Biochemist: The target is an FHA domain-containing protein from Chloroflexota, possibly just one domain of it.

Target sequence: MRKCQECDHDNLVGAMVCEDCGFPLMTGQSGDAAAPVYGAVPVHTAGFDLRDEMRVYIEFVGFETRIELKPNAQTTFGRQDTNGAANPDVDLTPYGAFEKGVSRTHALMQRREHALMLQDLGSSNGTLVNGRRVAANQPRLIQDGDEIMFGQLAARVHFV

Starting binder sequence: MSPREIFESSEEGREEMEFIKQAYAGNADEYEGMTFEEVLNDPDSPLGYFYRRVMYRYLRKLQ

In silico complex, binder last:
């Protein structure tokens, strides 16, 4: 048995990481400080850390409704077209999406291992986070309180 | 092999590496002056922190 120097948990000899806290155990001959531990949240990461029990709400500016993102891996955002053929997971049509330049397939949000990621899916009018453009098909890390623009439709993200 | 080399030699690790490289590119305005490896290894970087979470979870399952 080998004790973790961070949390004192007993681990099997030969374990690569502590089974309890994730601290590296296979550092052998290194004189360097151990890599950041699994359970510690760095100061600059706190607002980005979406713990498993937390929920994500999207609030649309100018509307009193908000939606809860489901805890699935991926959620698409977009509007219906005039014939109703589009199938976004979150339909932005009720929020004036057509007038605000929202595409039928506008953006994708992923919840992954305490992170929330947003990417633009090639929208015509773009996606912004806090006023900065999100490049098409490149994930952008989202923190609690971020403002997202789908075209001209403004939304705010809340981790609760 | 290091924990990172073990993870990155797996299918899950290769997929996560590809994803995190795209995320680095998508957040480049926040990482001006830092290379991908510098961001990934920075203990205060949110992106580095989340990569290490996925890696350690994978390694824990191997044990």
């Amino acid at each position: 048995m080998r004790k973790c120097q961070e949390c004192d948990h007993d681990n099997l000899v030969g374990a690569m990481v502590c089974e309890d806290c994730g601290f590296p155990l296979m550092t052998g001959q290194s004189g360097d400080a151990a890599a950041p531990v699994y359970g510690a949240v760095p100061v600059h990461t706190a607002g980005f850390d979406l713990r498993d029990e937390m929920r994500v709400y999207i609030e649309f500016v100018g509307f009193e409704t908000r939606i809860e993102l489901k805890p699935n891996a991926q959620t698409t955002f977009g509007r219906q077209d005039t014939n109703g053929a589009a199938n976004p997971d979150v339909d932005l049509t009720p929020y004036g999406a057509f007038e605000k330049g929202v595409s039928r397939t506008h953006a994708l949000m992923q919840r992954r291992e305490h992170a929330l990621m947003l990417q633009d899916l090639g929208s015509s009018n773009g996606t912004l986070v806090n006023g900065r453009r999100v490049a098409a098909n490149q994930p952008r890390l989202i923190q609690d309180g971020d403002e997202i623009m789908f075209g001209q439709l403004a939304a705010r993200v809340h981790f609760v | 092999m290091s924990p990172r080399e073990i993870f990155e030699s797996s299918e899950e690790g290769r997929e996560e590496m590809e994803f995190i490289k795209q995320a680095y590119a998508g957040n480049a305005d926040e990482y001006e002056g830092m290379t991908f490896e510098e961001v990934l290894n920075d203990p205060d970087s949110p992106l580095g922190y989340f990569y290490r979470r996925v890696m350690y979870r994978y390694l824990r399952k191997l044990q």

Structural biologist: All the structures and binding outcomes here come from prediction, and none has been measured.

Biochemist: What does D44E do to the binder?

Structural biologist: It is predicted to be harmless, with no real change. Asp44 sits in a binder loop against the target's His44, and glutamate keeps that contact. The same charge on a longer side chain seems to add nothing, so the starting design remains the running best.

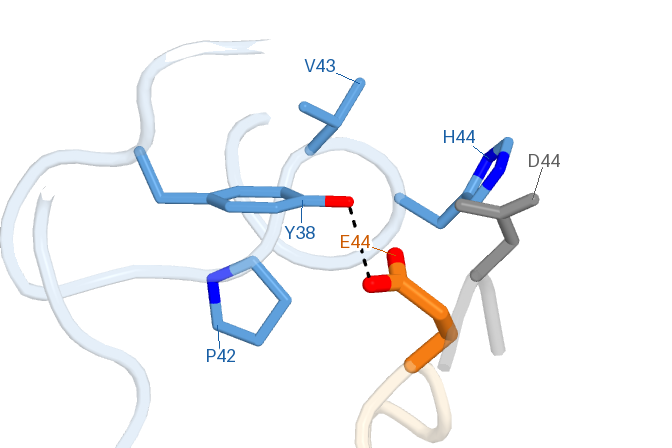
D44E near the target's Pro42 and His44, with the old side chain gray, the new one orange and target residues blue. Each close-up shows one of several predicted models, with close polar atoms joined by dashes; a bond that most other predictions lack is treated as absent in the text.

Biochemist: How about P46Q?

Structural biologist: That is predicted to be severely harmful. Pro46, early in the binder's helix 4, rests against the target's Thr45 and Phe48. With glutamine, the binder cannot be placed reliably. A flexible polar side chain is probably a poor substitute for a compact nonpolar ring beside phenylalanine.

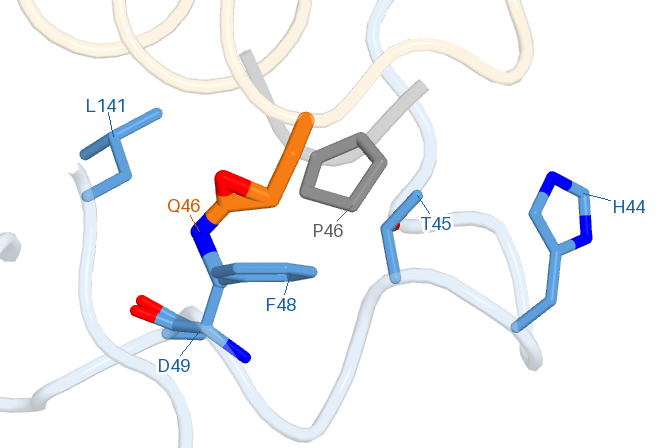
P46Q with the target's Thr45, Phe48 and Leu141.

Biochemist: And P46G, at the same position?

Structural biologist: Glycine is predicted to be harmful too, though less so, and the binding arrangement is again uncertain. It removes the ring that meets the target's Thr45 and Phe48. Since both replacements lose ground, I infer that proline supplies useful packing, backbone rigidity or both. Pro46 stays.

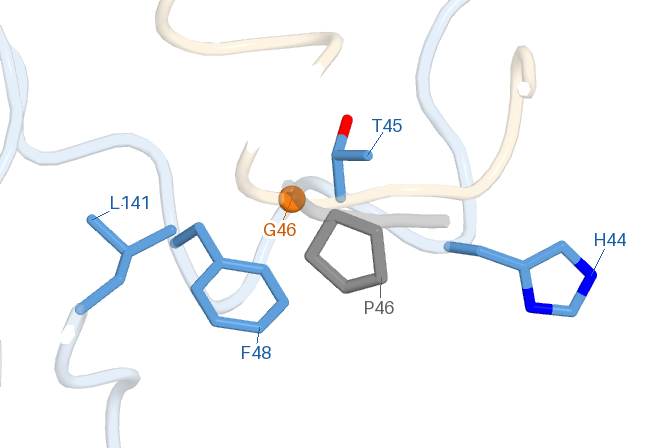
P46G with the target's His44, Thr45 and Phe48.

Biochemist: What happens with R60L?

Structural biologist: The mutation is predicted to be harmless, but no improvement. Arg60, late in helix 4, hydrogen-bonds to the backbone of the target's Glu19. Leucine instead lies against the target's Val17 and Glu19, while the binder's Asp44 loses touch with the target's His44. Packing may roughly make up for the lost bond. The running best keeps arginine.

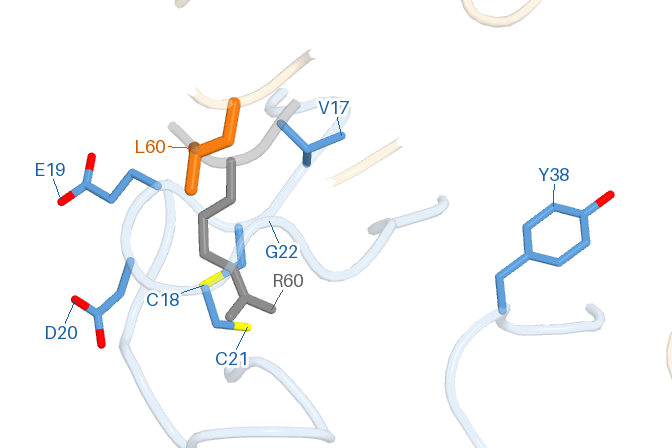
R60L with the target's Val17, Glu19 and Asp20.

Biochemist: Does S45L make a difference?

Structural biologist: Hardly any; it is predicted to be harmless. In this binder loop, serine and leucine alike only graze the target's Thr45, so the larger side chain finds little to bury. Elsewhere, the binder's Pro46 reaches the target's Leu141, and the binder's Asn27 loses its hydrogen bond to the backbone of the target's Pro139. The mutation is not kept.

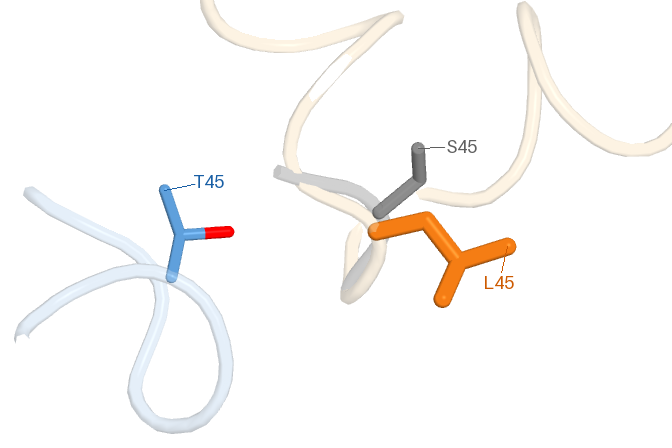
S45L with the target's Thr45.

Biochemist: What about V54A?

Structural biologist: Alanine there is predicted to be harmful. Val54, on helix 4, leans on the target's Glu113, and without it no dependable model of the complex emerges. Even a charged residue has a nonpolar stem to pack against, and alanine may be too short to reach it.

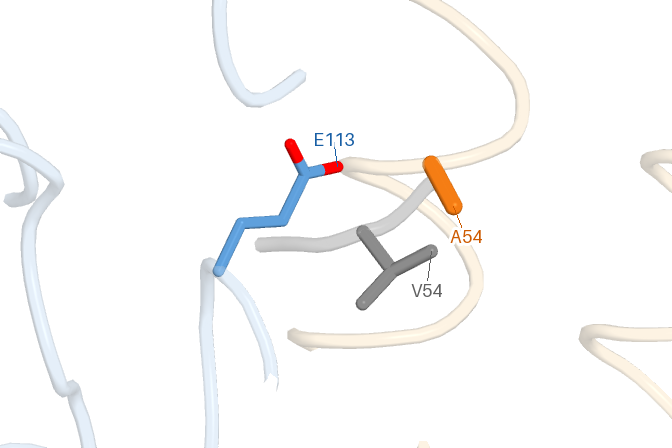
V54A with the target's Glu113.

Biochemist: How does the binder take E16R?

Structural biologist: Reversing that charge is predicted to be harmful. Glu16, on helix 2, forms a salt bridge with the target's Arg112. The variant's position on the target is unresolved, but replacing an attractive pair with facing positive charges is a likely cause. Glu16 stays.

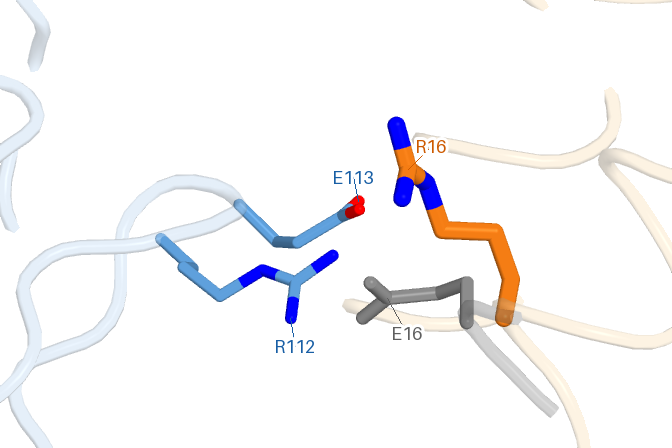
E16R with the target's Arg112 and Glu113.

Biochemist: And V54K?

Structural biologist: It is predicted to be harmful. Lysine might seem a natural partner for the target's Glu113, but there is no trustworthy arrangement in which to see such a pair. Taken with alanine, this suggests the position needs valine's compact, branched, nonpolar shape, which the running best retains.

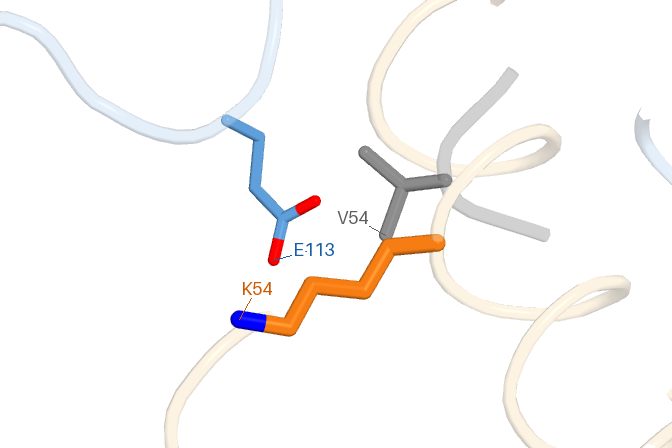
V54K with the target's Glu113.

Biochemist: What comes of F50A?

Structural biologist: This one is predicted to be very harmful. Phe50 projects from helix 4 among the target's Thr45, Phe48, Asp49, His114, Ala115 and Leu141. With alanine, the prediction no longer settles on a convincing complex. Removing the ring probably leaves a hole in the middle of the interface.

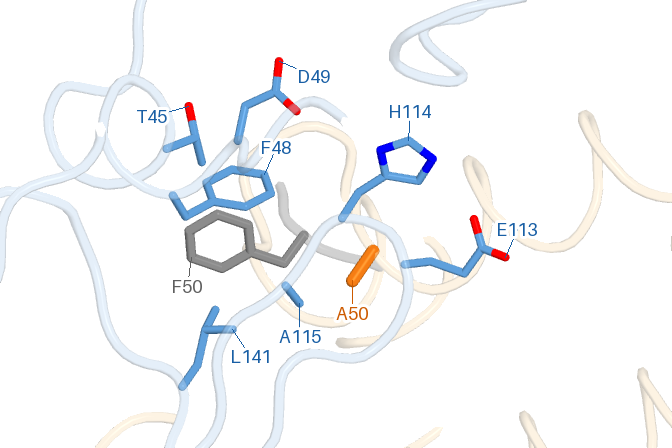
F50A with the target's Phe48, His114, Ala115 and Leu141.

Biochemist: Then what about F50W?

Structural biologist: Tryptophan is predicted to be harmful, though less drastically than alanine. How this variant sits is also unclear. It preserves aromatic character, but its larger ring system may not fit where phenylalanine meets the target's Phe48, Ala115 and Leu141. Phe50 remains.

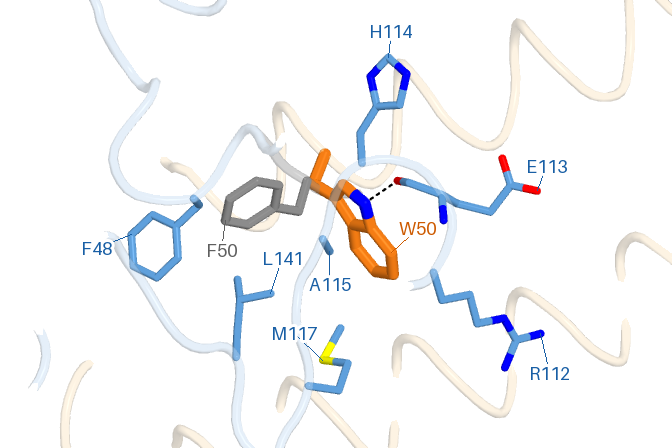
F50W with the target's Phe48, Ala115, Met117 and Leu141.

Biochemist: How does A25L fare?

Structural biologist: It is predicted to be helpful, and becomes the running best. Position 25, on helix 2, only brushes the target's Gln138 with either side chain, so its own contacts do not explain the gain.

The changes lie elsewhere. The binder's Phe50 moves off the target's Thr45 and onto Arg112 and Glu113, and the binder's Asp44 gains a backbone hydrogen bond to the target's Thr45. The binder's Phe19 and Tyr49 lose contact with the target's Arg112 and Pro42, respectively. Leucine may act indirectly, by altering how the binder settles.

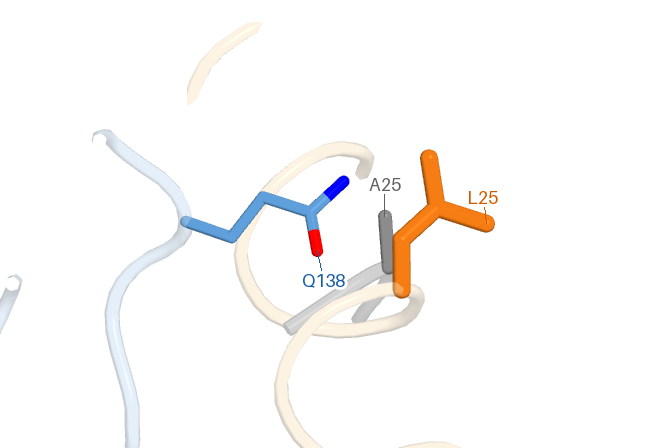
A25L with the target's Gln138.

Biochemist: From that running best, what does L25I do?

Structural biologist: Isoleucine is predicted to be harmful. It makes fuller contact with the target's Gln138 than leucine does, and the binder's Tyr49 and Leu59 pick up the target's Pro42 and Met16. However, the new backbone bond from the binder's Asp44 disappears, as does a salt bridge between the binder's Arg53 and the target's Glu113. Isoleucine branches close to the backbone and suits helices less well, which may contribute. Leu25 is carried forward.

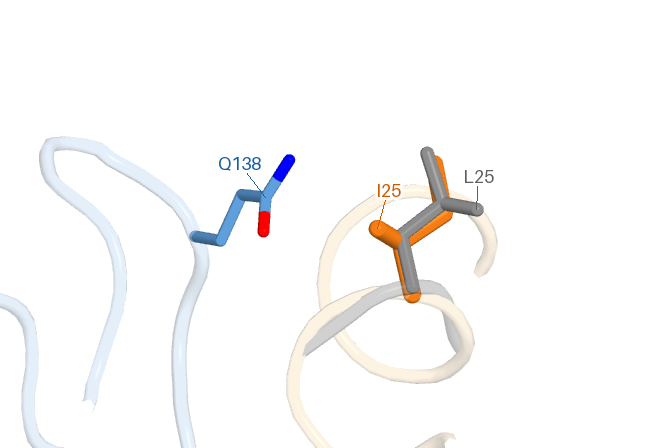
L25I with the target's Gln138.

Biochemist: What is the effect of Y56R?

Structural biologist: On balance it is predicted to be harmless, with no gain. In the running best, Tyr56 on helix 4 lies across the target's Val17, Gly22, Phe23, Pro24 and Tyr38. Arginine keeps the Phe23 contact and forms a salt bridge with the target's Glu6.

The binder also shifts, bringing its Pro43 onto the target's Met16, while its Asp44 loses the backbone bond and its Tyr49 leaves the target's Val41. A charge pair apparently offsets the lost aromatic packing. Tyr56 stays.

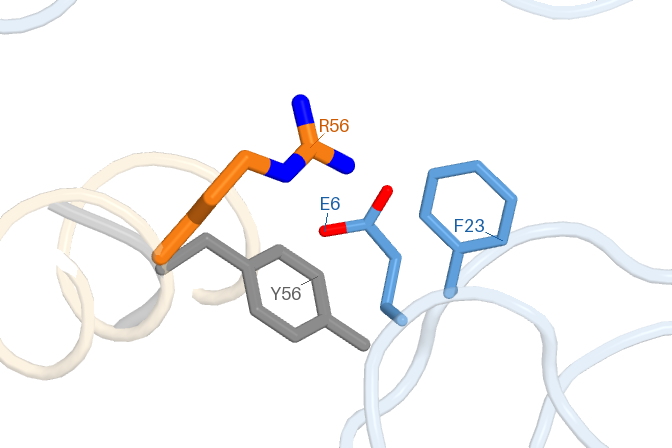
Y56R with the target's Glu6 and Phe23, the old binder overlaid on the new pose.

Biochemist: And F50Y?

Structural biologist: The added hydroxyl is predicted to be harmful. Phe50 now nestles against the target's Arg112, Glu113, Ala115 and Met117. Tyrosine keeps all of these and adds a hydrogen bond to Arg112, with some further contacts appearing elsewhere.

But the binder's Arg53 loses its packing and salt bridge with the target's Glu113, and the binder's Gly26 loses a backbone hydrogen bond to the target's Arg140. Accommodating the hydroxyl may cost more than its bond returns. Phenylalanine is kept, having outperformed both smaller and larger replacements.

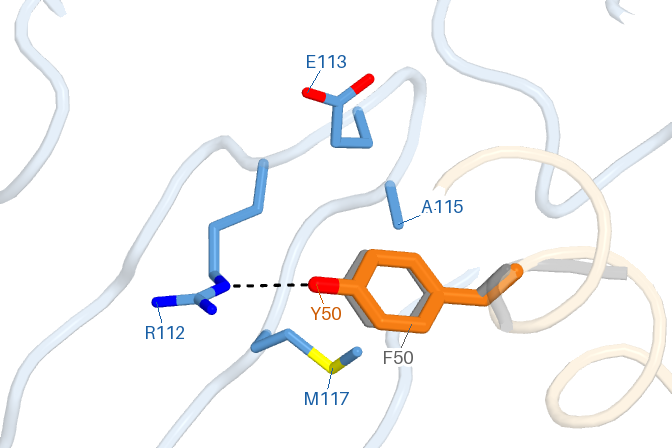
F50Y with the target's Arg112, Glu113, Ala115 and Met117.

Biochemist: What happens with D44Y?

Structural biologist: This mutation is predicted to be helpful. The binder's Asp44 touches the target's His44 and makes a backbone hydrogen bond to its Thr45. Tyrosine gives those up and lies against the target's Pro24, Val41 and Pro42. That nonpolar patch plausibly suits an aromatic ring, which would also explain why glutamate brings no benefit.

The binder shifts as well. Its Pro43 meets the target's Met16, and its Tyr49 leaves Val41 to contact the target's Gly22 and hydrogen-bond to His114. The binder's Gly26 and Pro46 lose their links to the target's Arg140 and Thr45. The running best is now A25L/D44Y.

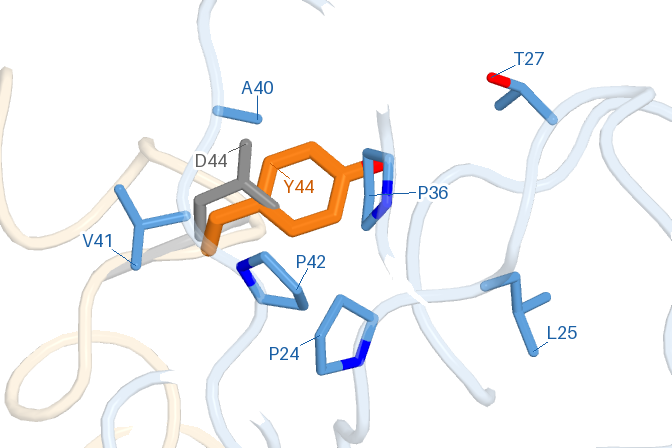
D44Y with the target's Pro24, Val41 and Pro42, the old binder overlaid on the new pose.

Biochemist: With those in place, what about R52Y?

Structural biologist: Tyrosine here is predicted to be strongly harmful. Arg52, on helix 4, runs along the target's Val17 and Gly22 and hydrogen-bonds to the Gly22 backbone. The variant yields no credible placement. A rigid ring probably cannot reproduce arginine's flexible reach to that backbone, so Arg52 stays.

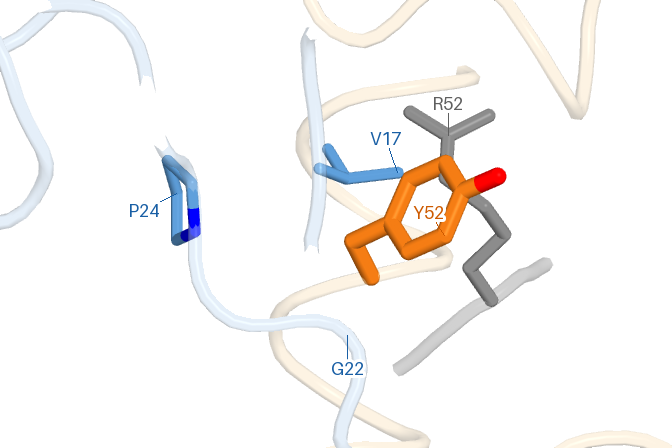
R52Y with the target's Val17, Gly22 and Pro24.

Biochemist: How does R53K turn out?

Structural biologist: Although it preserves the charge, it is predicted to be highly harmful. Arg53, on helix 4, packs against the target's Glu113 and His114, forming a salt bridge with the former and a hydrogen bond with the latter. Lysine touches the target's Cys21 and His114 but makes neither bond.

The binder's Phe19 also trades the target's Gln110 for Arg112, and the binder's Gln22 and Pro43 let go of the target's Gln138 and Met16. Arginine's broad guanidinium group seems able to hold both partners in a way that lysine's single amine cannot. Arg53 is retained.

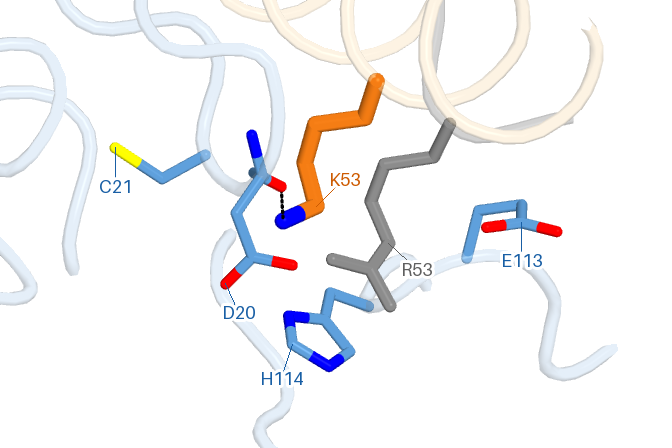
R53K with the target's Cys21, Glu113 and His114.

Biochemist: Which design comes out best overall?

Structural biologist: The one carrying A25L/D44Y. It is predicted to bind far better than the starting design, and its interface is modelled with confidence.

Final binder sequence: MSPREIFESSEEGREEMEFIKQAYLGNADEYEGMTFEEVLNDPYSPLGYFYRRVMYRYLRKLQ

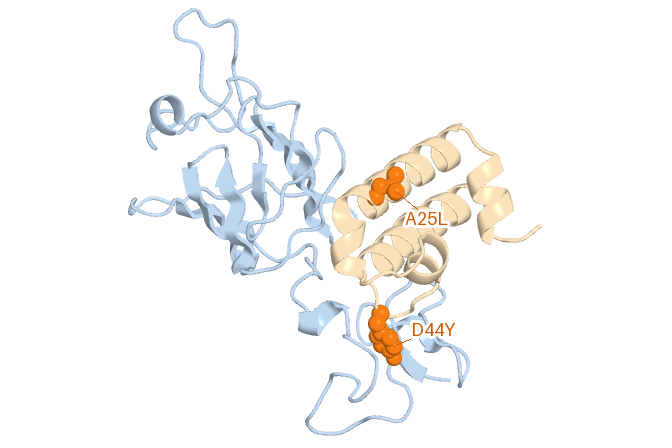
The whole final complex, with the target pale blue, the binder pale orange and the side chains that differ from the start as orange spheres.

Biochemist: So what does this target want from a binder?

Structural biologist: The predictions favor an interface built around the binder's helix 4. It needs phenylalanine at 50 against the target's Arg112, Glu113, Ala115 and Met117, proline at 46 beside Phe48, and valine at 54 against Glu113. Arginine is favored at 52 for the target's Gly22 backbone, and at 53 for Glu113 and His114.

In the preceding binder loop, tyrosine at 44 covers the target's Pro24, Val41 and Pro42. On helix 2, the predictions favor an acid at 16 facing the target's Arg112, and leucine at 25 for reasons that remain unclear. The binder's Asp29 and Glu30 also pair with the target's Arg132 and Arg140, though no variant tests them. Binder positions 45, 56 and 60 each tolerate the replacement tried.

The predictions argue against reversing the charge at 16, replacing Pro46 or Val54, resizing the side chain at 50, or putting tyrosine at 52. Even conservative swaps deserve caution, since isoleucine at 25, tyrosine at 50 and lysine at 53 are all predicted to be harmful.